The starting design was a 79-residue minibinder that laid its third and fourth helices against a STAS/SEC14 domain-containing protein from Cytophagales. All structures and binding outcomes here were computed, with no experimental measurement behind them.

Target sequence: MEILHNSKFYHIRYEKEHELFHYYHPPETLDMTAGQYLQELEIFIKHALKHKPKVVLGDMRDFNFIITPYIQEWIDEHLFTAMEAIGLQKNAILLTPQFIIQLSVKQAIEENPNATIKTRYFDNERAAREWLLA

Starting binder: MTKKERIDNILDIIKEIIDKYPGGAQFREEYEKLKAERNSKDLTIQQLLLFAAKILDKYAPEEGDEEEAVRFYERLQRQ

Here is the predicted structure of the unmutated complex.
């Protein structure tokens, strides 16, 4: 396991044996601005282009940020475009039970009708990892 | 639109949300505090959006009113 990034808002780790990126958004995302979020996502893209993981496990259970339409468009144009280009296969997301925050995350993902990447939502890490590594 | 105008618009929508739900009154004290701080440079749009989301999250599933909650959320997003 290699630590790729560890900021106030975004922790990224690489499990080379599984070709897996794990990321975590801590509760401090409550203080994150849109510009800071885009900067964090640019860092994620940089590492993904370098390491070309096959699967991603995203831990968004503590995520305290609402993804607005401008950010949703950016994610579609840059993040998902890059993930498709490297051949990402599966994207597992651990979601908060908070309805509106969950909705904003799902809207960002579902506005990209990319059938090549399979995305699933989970409430526990064990189930997500079993699916990602199957 | 200026940050002040966006904040004022979002606060108006939050007041609508509070008034719509019978239990919304429990959030009125917090709402008045945020409104009193509306000119503070430390107040962010995200803080207001998260406050609105907390109220909607509490009532929309219980009321079976998720479609209306989405309409409020979409109005908030457009500010």
């Amino acid at each position: 396991m290699e630590i790729l990034h560890n900021s106030k808002f975004y922790h990224i780790r690489y499990e080379k044996e599984h070709e897996l990126f794990h990321y975590y958004h801590p509760p401090e995302t409550l203080d994150m601005t849109a510009g800071q979020y885009l900067q964090e996502l640019e860092i994620f893209i940089k590492h993904a282009l370098k390491h070309k993981p096959k699967v991603v496990l995203g831990d968004m259970r503590d995520f305290n940020f609402i993804i607005t339409p401008y950010i949703q468009e950016w994610i579609d144009e840059h993040l998902f475009t890059a993930m498709e280009a490297i051949g990402l296969q599966k994207n597992a997301i651990l979601l908060t039970p908070q309805f509106i925050i969950q909705l904003s995350v799902k809207q960002a993902i579902e506005e990209n009708p990319n059938a090549t990447i399979k995305t699933r939502y989970f409430d526990n890490e064990r189930a997500a990892r079993e699916w990602l590594l199957a | 639109m200026t940050k002040k105008e966006r904040i004022d618009n979002i606060l108006d929508i939050i007041k609508e949300i509070i008034d719509k739900y019978p239990g919304g009154a429990q959030f009125r004290e917090e709402y008045e505090k945020l409104k009193a701080e509306r000119n503070s440079k430390d107040l962010t749009i995200q803080q207001l959006l998260l406050f609105a989301a907390k109220i909607l999250d509490k009532y929309a599933p219980e009321e079976g009113d998720e479609e209306e909650a989405v309409r409020f959320y979409e109005r908030l997003q457009r500010q």

The binder covered a largely nonpolar patch formed by the target's F65–I66 loop and the helix carrying F99, I100 and L103. On binder helix 3, Q46, L49 and L50 gathered around target I66, A53 and L56 met I100, and D57 lay against Q98 and F99. Q46 and D57 also made hydrogen bonds to the target backbone, at I66 and F99 respectively. From binder helix 4, E66 touched target F99, V70 touched L103 and Q77 reached P69, while Y73 spanned I66, I100, L103 and S104. This served as the working design, against which mutants were compared until one displaced it.

The L49A+L56N mutant was predicted to be a far weaker binder than the working design. Binder L49 had rested on target I66 and L56 on I100, and with both replaced there was no reliable model of the complex. Alanine shortens one nonpolar contact and asparagine makes the other polar, though this mutant alone could not apportion the damage.

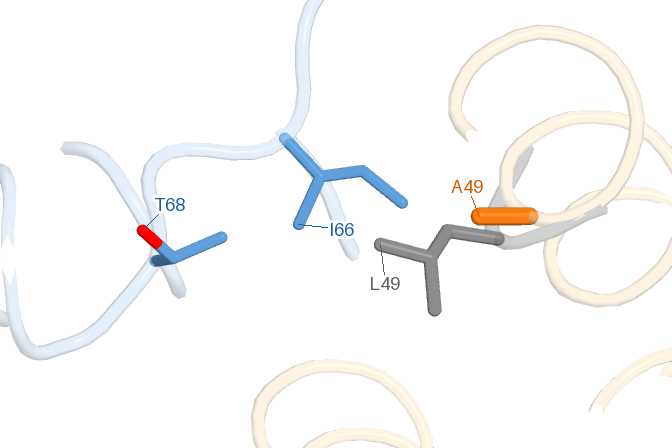
L49A is shown beside target I66 and T68, with the old side chain in gray, the new one in orange and target residues in blue. Only one of the repeated predictions is pictured each time, with dashes for its possible hydrogen bonds; the discussion ignores those that don't recur across predictions.

The V70Y variant was expected to bind about as tightly as the working design. Like valine, the tyrosine leaned on target L103, and it added a hydrogen bond to Q107. There was evidently room for a ring, but a hydrogen bond that competes with water may be worth little. Valine stayed.

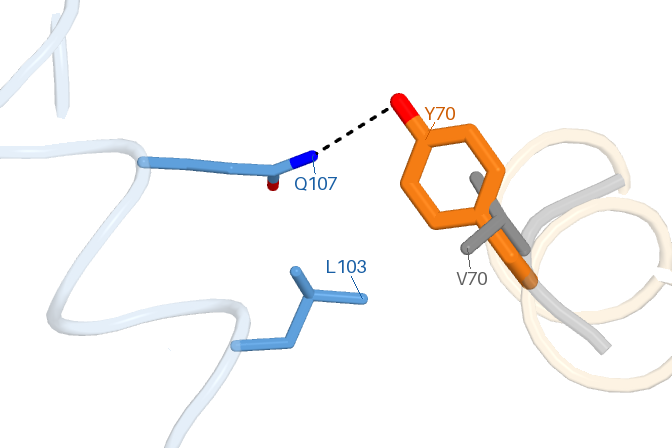
V70Y is shown with target L103 and Q107.

With E62D+E68K applied, predicted binding strengthened. Neither position, in binder helices 3 and 4 respectively, made a persistent contact with the target before or after, so the interface offered no direct explanation. The pair shortened one acidic side chain and reversed the charge of another, which might have eased repulsion in an acidic stretch of the binder. Both mutations entered the working design.

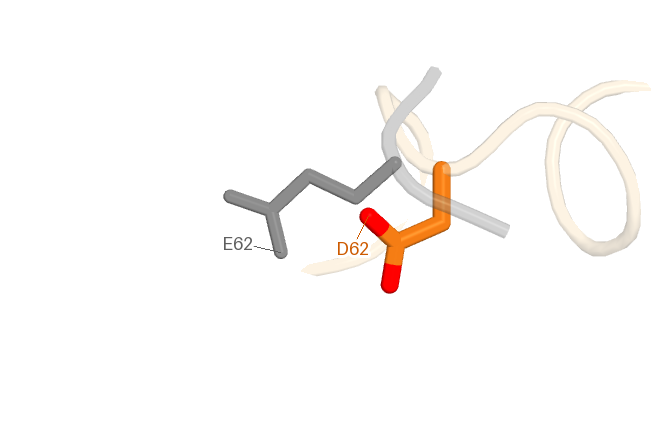
E62D is shown with no target residue near enough to draw.

In terms of modelled binding, L50I+V70Q was a step backward. Binder L50 had been touching target L30 and I66, and isoleucine kept these and added F65. V70 had been lying against F99 and L103, whereas glutamine retained only L103. Losing nonpolar cover on F99 could have been the cost, as could placing a β-branched residue in helix 3, but the two were not separated. Both were dropped.

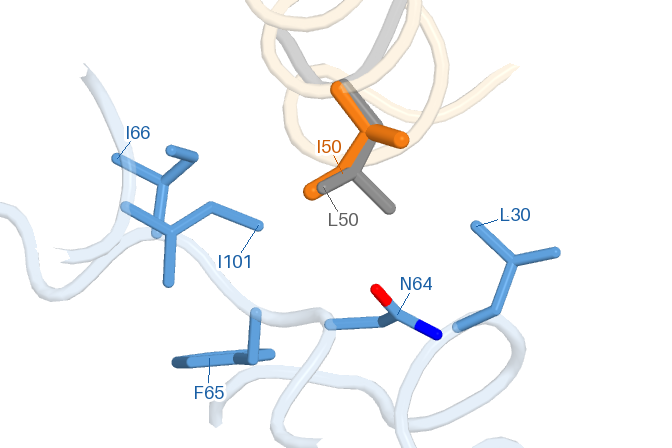
L50I is shown among target L30, N64, F65, I66 and I101.

Applied to the working design, L49A+A53Q strongly disfavored binding in the prediction. The original residues had met target I66 and I100 respectively, and the mutant found no dependable placement. Besides trimming the leucine, it put a long polar side chain where a methyl group had sufficed. Crowding at binder position 53 was plausible, but could not be distinguished from the effect of L49A.

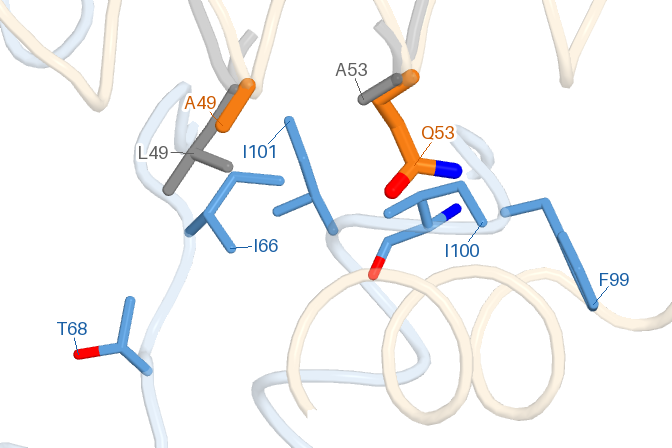
A53Q+L49A is laid onto the earlier design's pose, with target I66, T68, F99, I100 and I101.

L56N on its own gave a much weaker predicted binder. The leucine had lain against target I100, and with asparagine the docking became uncertain, so this mutation needed no help from L49A to disrupt the model. An amide is a poor partner for an isoleucine, since it sheds water without finding a hydrogen bond in return.

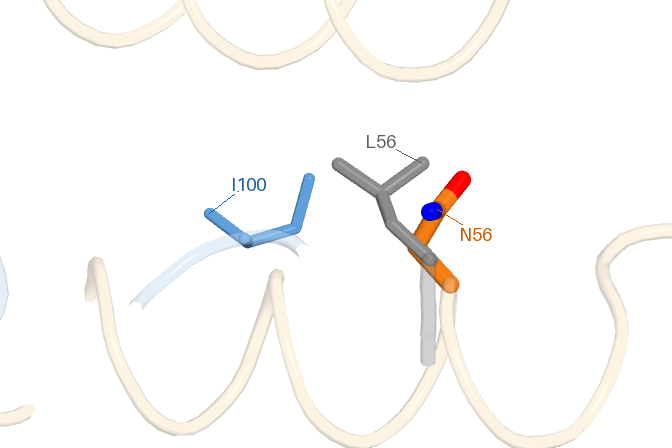
L56N is shown next to target I100.

The Q46Y variant was computed to bind far less tightly than the working design. Binder Q46 had done two jobs, lying along target F65 and I66 while hydrogen bonding to the I66 backbone, and the mutant had no convincing bound arrangement. Tyrosine offers plenty of surface, but its rigid ring probably could not put a polar group where the glutamine amide had been.

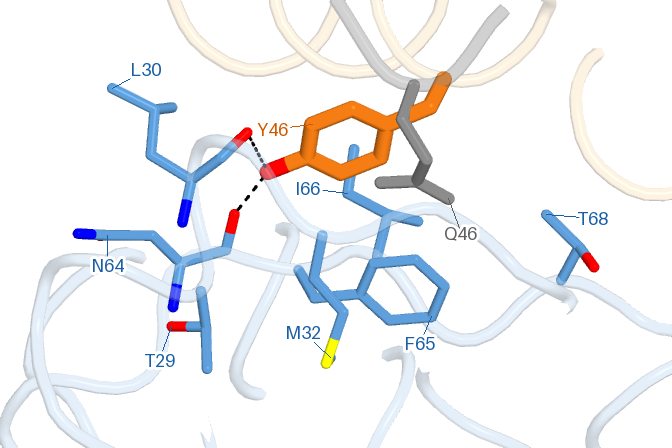
Q46Y is shown with target T29, L30, M32, N64, F65, I66 and T68.

When D57I was introduced, the modelled interaction weakened sharply. Binder D57 had sat against target Q98 and F99 and bonded to the F99 backbone, and no trustworthy complex emerged without it. Backbone NH groups near the start of a helix often lack partners, and a carboxylate suits them well. Isoleucine, however appealing beside a phenylalanine, cannot accept that hydrogen bond.

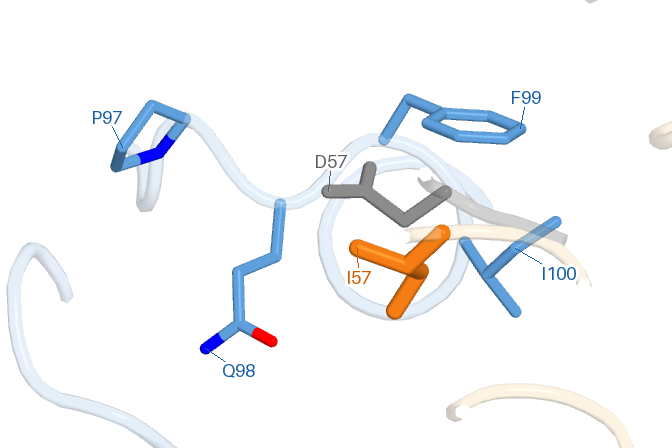
D57I is shown against target P97, Q98, F99 and I100.

For predicted binding, L50F was a large step backward. The leucine had fitted against target L30 and I66, whereas the phenylalanine mutant could not be placed with confidence. Both residues are hydrophobic, so shape was the likelier problem. Isoleucine, the same size as leucine, had at least preserved a defined complex, which suggested too little room for a ring.

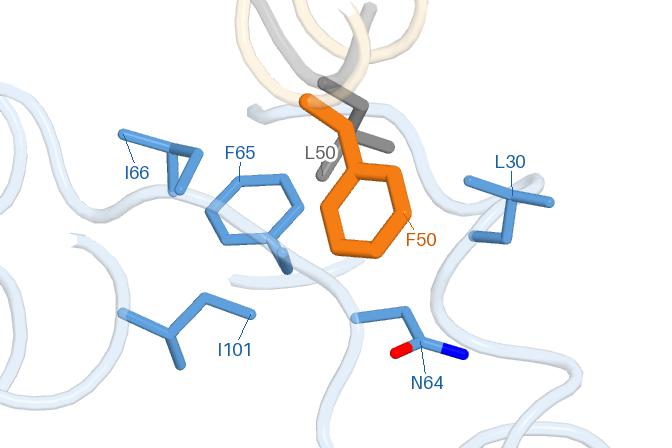
L50F is shown among target L30, N64, F65, I66 and I101.

Q46R+A60E heavily disfavored binding in the calculation. Binder Q46 had supplied the hydrogen bond to the target's I66 backbone and A60 had been touching F99, but the mutant yielded no reliable pose. Arginine is longer than glutamine and can only donate hydrogen bonds through its side chain, while glutamate would bring charge up to an aromatic face. Either might have been responsible.

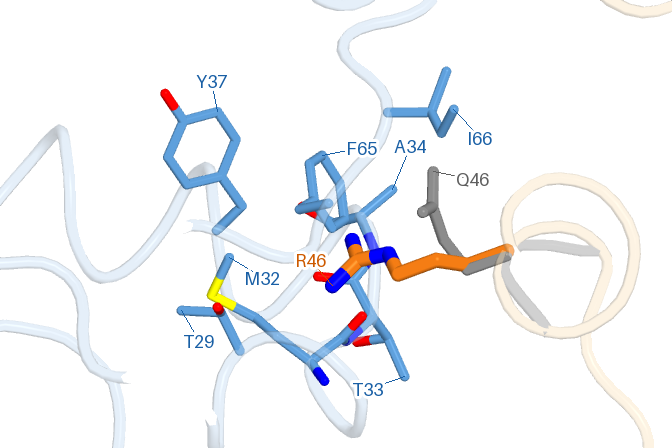
Q46R is laid onto the earlier design's pose, with target T29, M32, T33, A34, Y37, F65 and I66.

The binder carrying D8E+I10L was predicted to be stronger than the working design. Both positions lay in binder helix 1 and had no lasting contact with the target in either form, so contacts did not account for the gain. Glutamate and leucine favor helices more than aspartate and isoleucine do, and may have steadied the fold. The pair was carried forward alongside E62D+E68K.

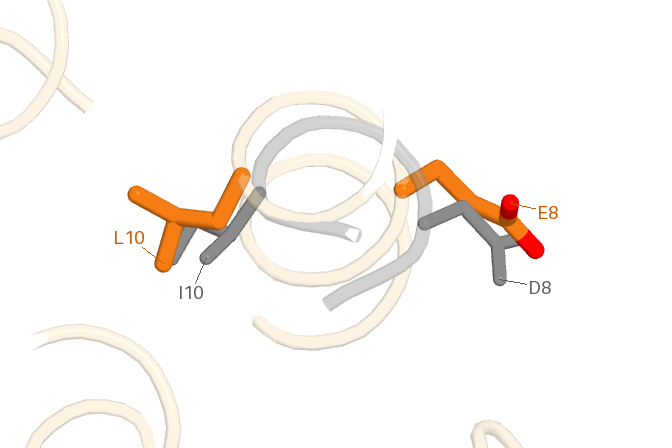
D8E+I10L is shown with no target residue within drawing range.

L49A alone was expected to bind much less tightly than this updated working design. Cutting the leucine back to a methyl removed the atoms that could reach target I66, and the complex again lost definition. The binder's other residues around I66 apparently could not compensate. This mutation might therefore have been enough to sink both double mutants that contained it.

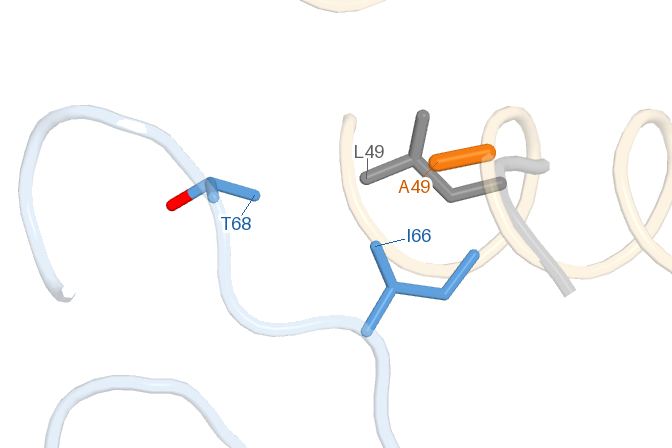
L49A is shown beside target I66 and T68.

With D57I+E66Q, computed binding fell steeply. Binder D57 had held the backbone of target F99 while binder E66 lay against the same residue, and the mutant had no credible docking. Since D57I had already done this alone, the result said little about E66Q, except that it provided no rescue.

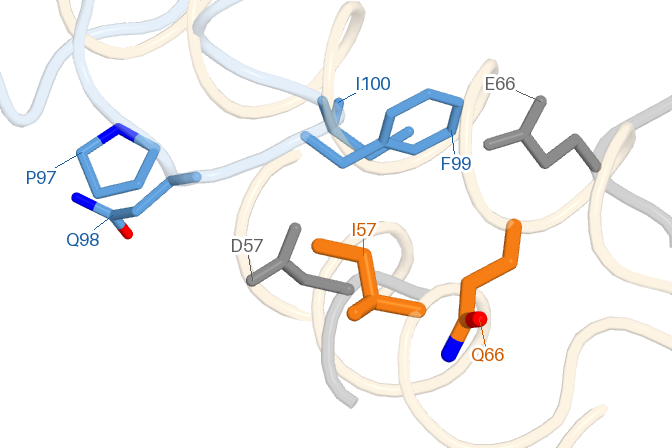
D57I+E66Q is laid onto the earlier design's pose, with target P97, Q98, F99 and I100.

Y73H was a major loss in predicted binding. The binder's tyrosine had bridged the two halves of the site, touching target I66 in the loop and I100 and L103 in the helix. With histidine, the model no longer settled on a clear pose. The smaller, more polar ring presumably could not cover those aliphatic side chains, so aromatic character alone seemed insufficient.

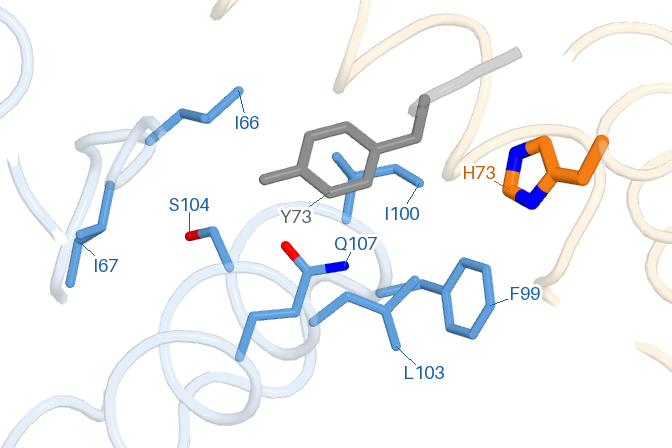
Y73H is laid onto the earlier design's pose, with target I66, I67, F99, I100, L103, S104 and Q107.

Applied together, A53R+L56A were strongly unfavorable to modelled binding. Both binder residues had been in contact with target I100, and the mutant's placement was unreliable. The change put a bulky cation in a close nonpolar contact and removed most of the neighboring leucine. Both looked ill suited to I100, but neither was tested alone.

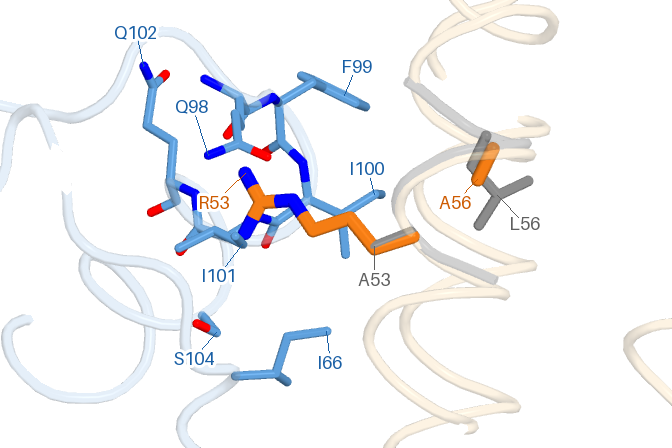
A53R+L56A is laid onto the earlier design's pose, with target I66, Q98, F99, I100, I101, Q102 and S104.

The L56H mutant was predicted to be far weaker than the working design. Once more, replacing the leucine that met target I100 left the complex poorly determined. Histidine is bulkier than asparagine yet fared similarly, which suggested that binder position 56 needed a nonpolar, aliphatic surface as well as volume.

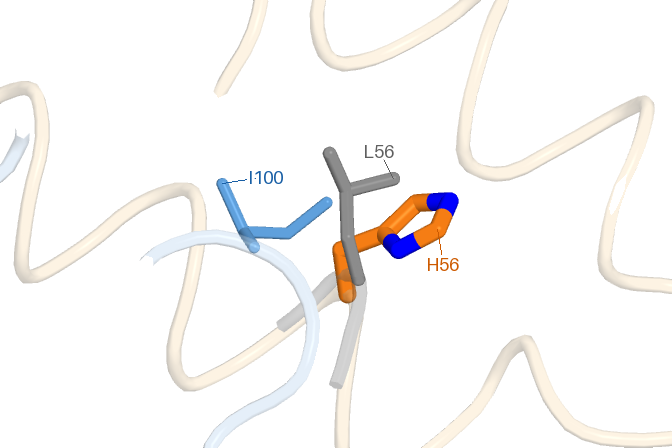
L56H is shown next to target I100.

The P61K variant was computed to bind far more tightly than the working design. Neither proline nor lysine at this position in binder helix 3 kept up a contact with the target. Elsewhere, binder Q46 picked up packing against target I66, a contact also seen in earlier designs and hardly a full explanation. Proline restricts the backbone and lacks an amide hydrogen, so replacing it may have let the helix end relax near D57 and A60. The mutation was kept.

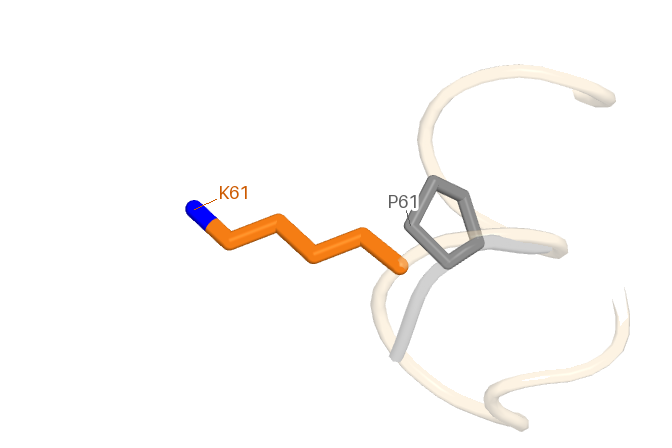
P61K is shown with no target residue close enough to draw.

The best design overall was thus D8E+I10L+P61K+E62D+E68K, predicted to bind far better than the start and with a confidently modelled interface.

Final binder: MTKKERIENLLDIIKEIIDKYPGGAQFREEYEKLKAERNSKDLTIQQLLLFAAKILDKYAKDEGDEEKAVRFYERLQRQ

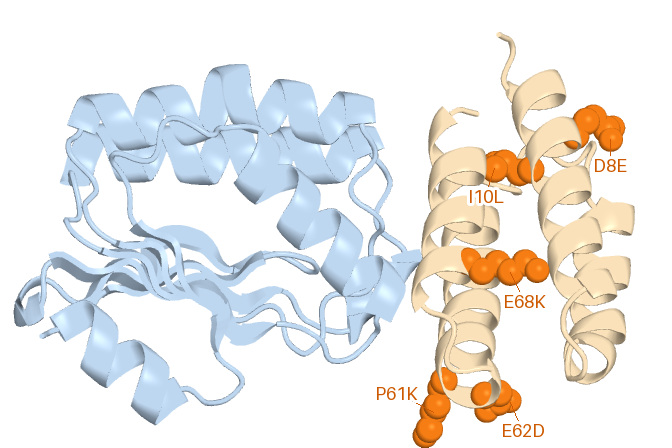
The whole final complex is shown with the target in pale blue, the binder in pale orange and the side chains that differ from the start as orange spheres.

None of the retained mutations made steady contact with the target. The original interface residues all remained, with some adjustments: binder L50 now met target F65, I66 and I101, D57 bonded to the backbone of both F99 and I100, and Q77 added a hydrogen bond to Q107.

For this target, the predictions favor a closely fitted nonpolar surface over I66 and I100, flanked by polar side chains that engage the backbone. On the binder, that means leucines at 49, 50 and 56, tyrosine at 73 to bridge loop and helix, glutamine at 46 for the I66 backbone and aspartate at 57 for the F99–I100 backbone. Alanines at 53 and 60 appear sensible, although they were changed only in combinations, and position 70 accommodated either valine or tyrosine. The predictions argue against shortening L49, putting a ring at 50, making 56 polar, shrinking Y73 to histidine, or trading either backbone hydrogen bond for hydrophobic bulk. With those contacts preserved, they favor refining the binder at positions that do not touch the target, most clearly with lysine in place of proline at 61.